The surface covered by the binder, on an Fe2OG dioxygenase domain-containing protein from Pseudomonadota, consisted mostly of loops, with a few strand and helix residues. It mixed acidic, basic, aromatic and aliphatic side chains.

Target sequence: MTTGLDRLCTRLDSRQLISALGRLPAEQSLAVPCLDEHERQTLVSLVDSLTYQSASPVMGGATTPVYQDFELCYDIPPDHQLWELARYLEKRIATTIKKAGLQGHDALQFNDLIVQNYPPGCQGITPHRDHVRYRIVVAIFLLTGDGNFCTCDDRKGVGAKTIPAVPGDLLLMTAPGLVEEKPGPLHFVNGVTRRRRTIGLRYDTHAIINKDLQKT

Starting nanobody (VHH) sequence: EVQLVESGGGLVQAGGSLRLSCAASGRNIVRYSFGWFRQAPGKERTFVARIDSGDGETYYADSVKGRFTISRDNAKNTVYLQMNSLKPEDTAIYYCAASRDIYDDLGFQYWGQGTQVTVSS

All structures were computed, and every binding outcome is a prediction from the modelled interface, not a measurement. Numbering is sequential along each chain, without an antibody scheme.

Among the nanobody's binding loops, CDR1 initially met target Asp75, Asp112 and Asp204, CDR2 touched target His206, and CDR3 lay across the target loops around Met59 and His131. Each mutant was made from, and compared with, the incumbent, the best design up to that point.

Proline in place of Arg31, in CDR1, was predicted to be damaging. The arginine had formed salt bridges with target Asp112 and Asp204, hydrogen-bonded to Asn111 and Arg133, and rested against Ala207. The mutant could not be placed reliably, but proline has neither the charge nor the reach to serve that acidic patch, a likely reason for the decline.

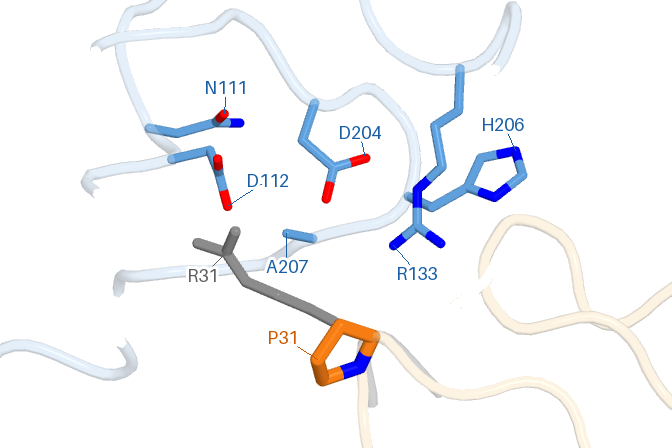
Proline (orange) in place of binder Arg31 (gray), with target residues in blue, including Asp112, Arg133 and Asp204. Here and below, any dashes link polar atoms that lie close in one sampled model; the discussion ignores those that don't recur across predictions.

Valine in place of Tyr103, in CDR3, was predicted to be tolerated, and the incumbent stayed. The tyrosine had contacted target Met59, Val66, Ile125 and His128 and hydrogen-bonded to Gln68. Valine retained only His128, while binder Asp101 gained contact with target His131 and binder Asp105 lost its packing against Thr64. Much of the ring's reach therefore appeared dispensable.

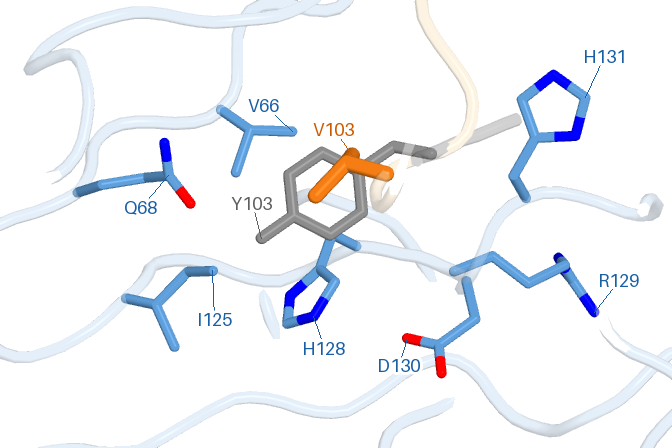
Valine in place of binder Tyr103, with target Val66, Gln68, Ile125 and His128.

A severely damaging effect was predicted for arginine in place of Tyr32, in CDR1. The tyrosine had only grazed target Asp75, and the mutant had no dependable pose, so the contacts did not explain the size of the loss. The ring may have helped to support the binder's own loops.

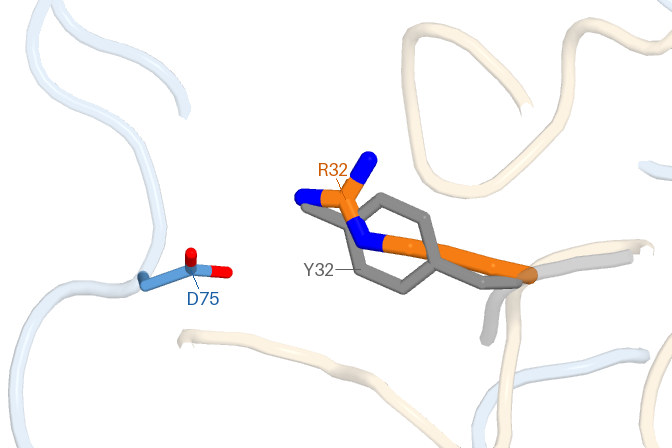
Arginine in place of binder Tyr32, laid onto the earlier design's pose, with target Asp75.

In CDR2, alanine in place of Gly54 was predicted to be tolerated, with no clear change. Where glycine had scarcely reached target His206, alanine packed against it and made a backbone hydrogen bond to Asn210. The added contacts brought no evident benefit, and the mutation was not kept.

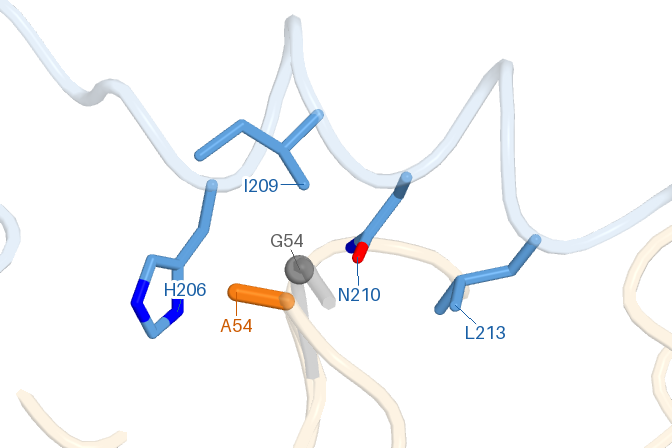
Alanine in place of binder Gly54, with target His206, Ile209, Asn210 and Leu213.

Glycine in place of Ile102, in CDR3, was predicted to be highly damaging. Isoleucine had leaned on target Tyr74 while its backbone paired with that of His131. No trustworthy pose emerged with glycine. Removing the side chain probably sacrificed nonpolar packing and loosened the backbone that made this pairing.

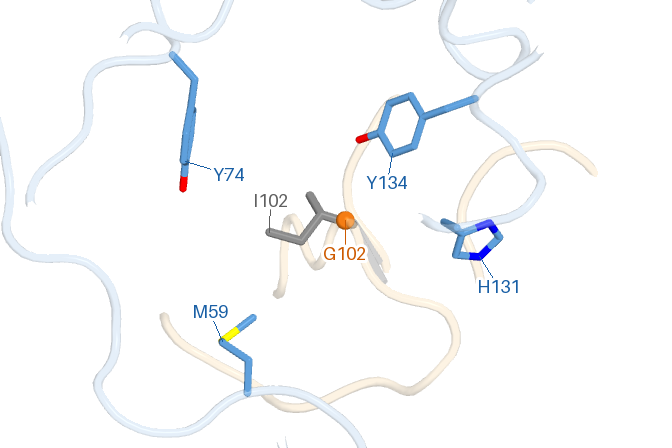
Glycine in place of binder Ile102, with target Met59, Tyr74, His131 and Tyr134.

For glutamine in place of Tyr103, the predicted effect was damaging. The mutant's placement was too uncertain to show what became of the tyrosine's contacts with target Gln68, Ile125 and His128. Since the smaller valine had been tolerated, polarity or flexibility was a likelier problem than lost bulk.

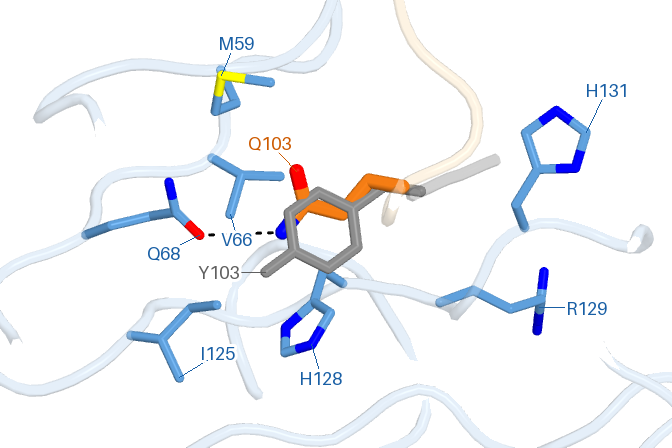
Glutamine in place of binder Tyr103, with target Met59, Gln68, Ile125 and His128.

Proline in place of Leu106, in CDR3, was predicted to be advantageous, and this mutant became the incumbent. Leucine had merely brushed target Gly60 and Gly61, whereas proline sat against His131. Binder Asp101 now engaged target His131 and Arg133, and binder Ile102 reached Tyr134, although binder Arg100 lost its bonds to Asp75 and Arg133. Proline restricts the backbone and may have settled CDR3 into a better-fitting shape.

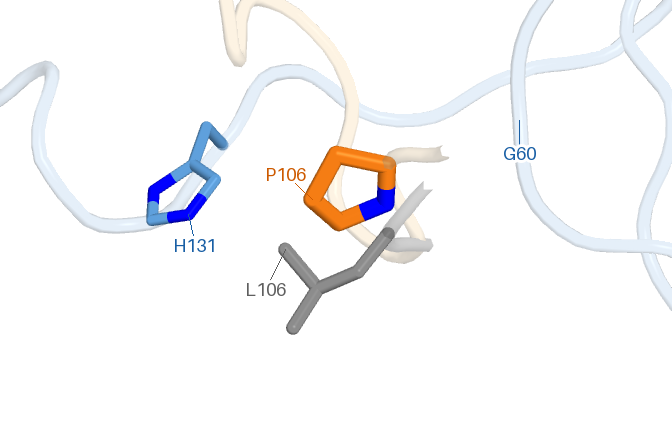
Proline in place of binder Leu106, with target Gly60 and His131.

Proline in place of Ile102 was also predicted to be advantageous and was carried forward. It preserved the backbone bond with target His131 and the packing against Tyr134, but gave up Met59 and Tyr74. CDR2 gained contacts with target His206 and Asn210, binder Arg100 recovered its salt bridge to Asp75, and CDR1 lost some contacts. Set beside the glycine result, this suggested a preference for a nonpolar residue that limits backbone freedom.

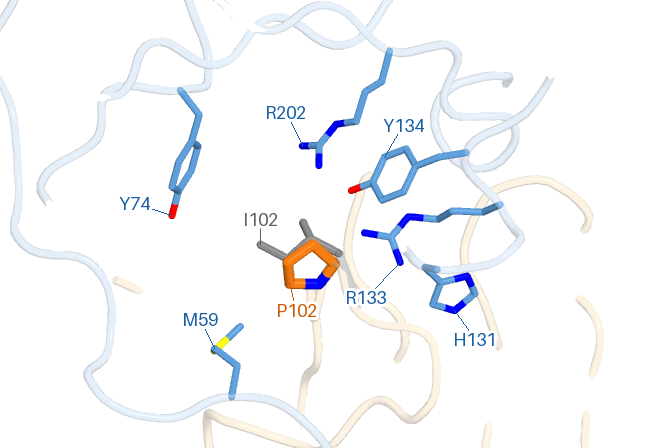
Proline in place of binder Ile102, with target Met59, Tyr74, His131 and Tyr134.

Serine in place of Asp105 and leucine in place of Pro106, both in CDR3, were together predicted to be damaging. Serine maintained hydrogen bonding to target Gly61 and Thr64 but no longer packed against the latter, and leucine made only glancing contact with His131. Undoing the earlier proline mutation was a plausible cause, though serine's share was not isolated.

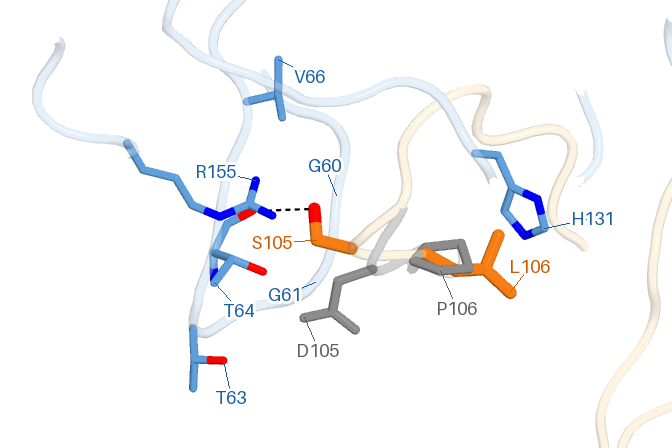
Serine and leucine in place of binder Asp105 and Pro106, with target Gly60, Gly61, Thr64 and His131.

The mutant with glutamine in place of Asp55, in CDR2, and threonine in place of Arg100, in CDR3, was predicted to be tolerated but was not adopted. Asp55 had lain at the fringe of target Asn210 and Leu213, and glutamine found no lasting partner. Threonine lost arginine's contact with target Tyr74 and salt bridge to Asp75, while its backbone bonded to Arg133. That salt bridge seemed replaceable here, unless the mutations offset each other.

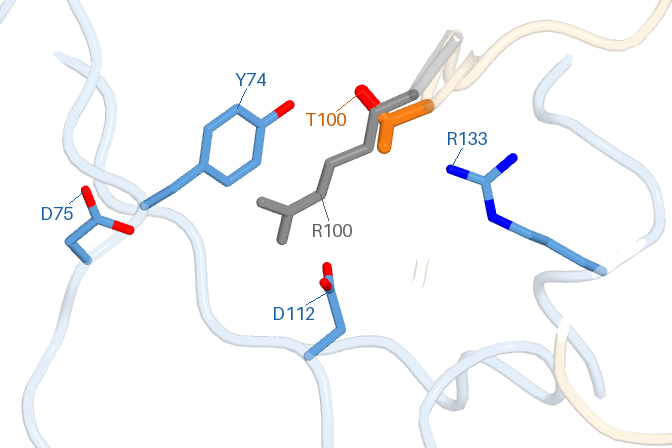
Threonine in place of binder Arg100, with target Tyr74, Asp75, Asp112 and Arg133.

Arginine in place of Asp101, in CDR3, was predicted to be severely damaging. Aspartate had contacted target Met59 and hydrogen-bonded to the Gly60 backbone. Arginine lay against His131 instead, keeping the backbone bond to Arg133. The binder shifted, gaining contacts around target Asp75 and Asp112 but losing others with Tyr134, His206 and Asn210. A long, positive side chain probably fitted poorly so near target Arg133.

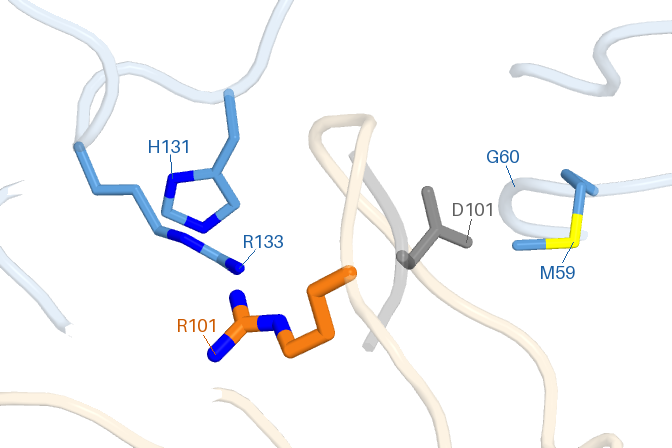
Arginine in place of binder Asp101, with target Met59, Gly60, His131 and Arg133.

Leucine in place of Pro102, combined with valine in place of Asp105, was predicted to be advantageous and gave a new incumbent. Leucine kept the backbone pairing with target His131 but not the Tyr134 contact. Valine exchanged hydrogen bonds to target Gly61 and Thr64 for packing against Met59, Gly60 and Val66, a nonpolar patch suited to it. The pose moved, restoring CDR1 contacts with target Asp75 and Asn111 at some cost to CDR2. Neither mutation could be credited alone.

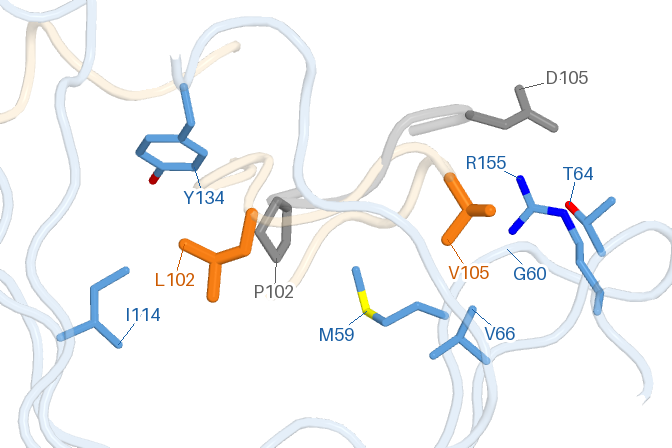
Leucine and valine in place of binder Pro102 and Asp105, with target Met59, Gly60, Val66 and Tyr134.

With asparagine in place of Asp104, in CDR3, the effect was predicted to be damaging. Aspartate had formed a salt bridge with target Arg155 and both packed against and hydrogen-bonded to Arg129. Asparagine kept only the backbone pairing with Arg129 and picked up a contact with His131. Because the two side chains are nearly the same size, the missing negative charge was the likeliest cause.

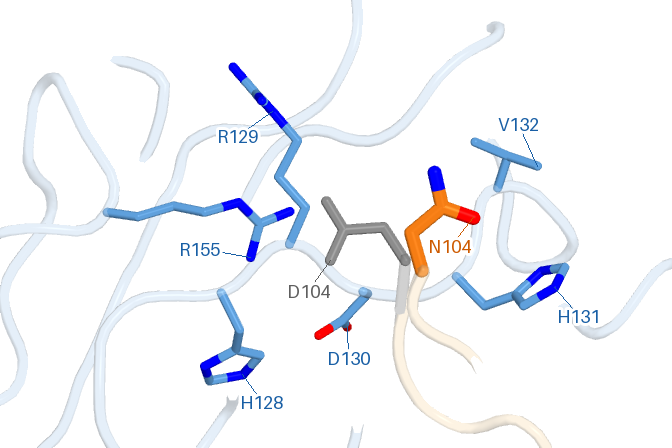
Asparagine in place of binder Asp104, with target Arg129, His131 and Arg155.

Alanine in place of Arg100 was predicted to be damaging. In this incumbent, arginine had formed salt bridges with both target Asp75 and Asp112, despite lying close to the like charge of Arg133. Alanine retained the Tyr74 contact and the backbone bond to Arg133 but neither bridge. CDR1 also traded its hydrogen bonds from binder Asn28 to target Asp75 and from binder Arg31 to target Asn111 for contacts with Tyr74 and Tyr134. Threonine may have been tolerated earlier because arginine then bridged only to Asp75, although the accompanying mutation clouded that comparison.

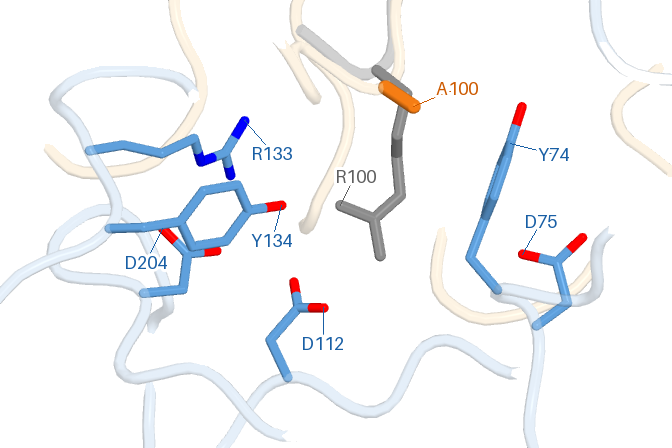
Alanine in place of binder Arg100, with target Tyr74, Asp75, Asp112 and Arg133.

Threonine in place of both Tyr32 and Tyr103 was predicted to be highly damaging. Binder Tyr32 had by now come to pack against and hydrogen-bond to target Asp75, whereas threonine made no persistent contact. At position 103, threonine held on to target His128 but lost Gln68 and Ile125. Binder Arg31 also slipped from target Arg133 and Ala207. The earlier results made both the loss of the ring at 32 and a small polar residue at 103 plausible causes, and their shares could not be separated.

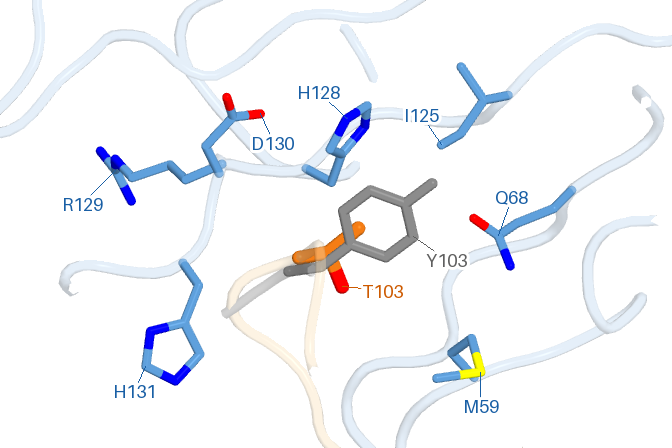
Threonine in place of binder Tyr103, with target Gln68, Ile125 and His128.

For phenylalanine in place of Asp104, a severely damaging effect was predicted. The mutant could not be positioned with any certainty, so its contacts were unknown. A bulky, uncharged ring cannot reproduce aspartate's salt bridge to target Arg155, and it may also have crowded the loop around Arg129, which would explain why it fared worse than asparagine.

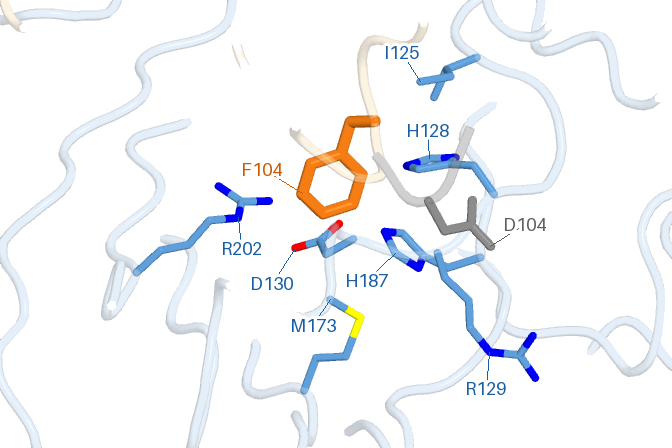
Phenylalanine in place of binder Asp104, laid onto the earlier design's pose, with target Ile125, His128, Arg129 and Asp130.

The best design overall carried leucine in place of Ile102, valine in place of Asp105 and proline in place of Leu106, all in CDR3. Together these mutations were predicted to be highly advantageous relative to the starting nanobody, and the interface was modelled with confidence.

Final nanobody sequence: EVQLVESGGGLVQAGGSLRLSCAASGRNIVRYSFGWFRQAPGKERTFVARIDSGDGETYYADSVKGRFTISRDNAKNTVYLQMNSLKPEDTAIYYCAASRDLYDVPGFQYWGQGTQVTVSS

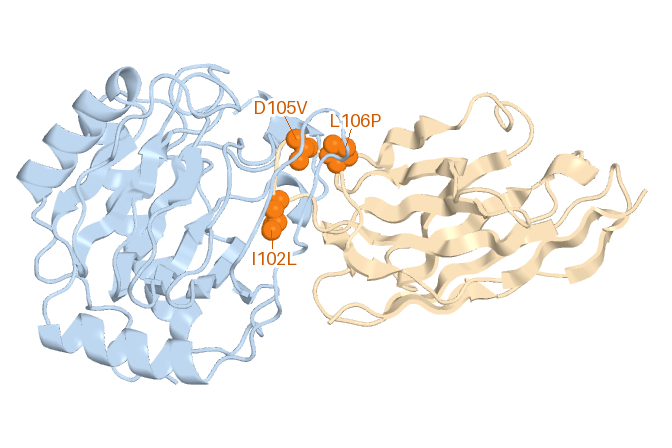
The whole final complex, with the target in pale blue, the binder in pale orange and the side chains of binder Leu102, Val105 and Pro106 as orange spheres.

The predictions favored a binder that matched the target's charged patches. Binder Arg31 served target Asp112 and Asp204, binder Arg100 served target Asp75 and Asp112 in the final pose, and binder Asp104 supplied a small, negative side chain for target Arg155. Around these, they favored tyrosine at binder position 32, aspartate over arginine at 101, a nonpolar residue at 102 with its backbone paired to target His131, tyrosine or valine at 103, and proline at 106. Valine at 105, against target Met59 and Val66, was favored in combination with Leu102 but was not tried alone. The predictions weighed against proline at 31, replacing the ring at 32, alanine at 100, a positive charge at 101, glycine at 102, glutamine and possibly threonine at 103, and any of the neutral residues tried at 104, especially the bulky one.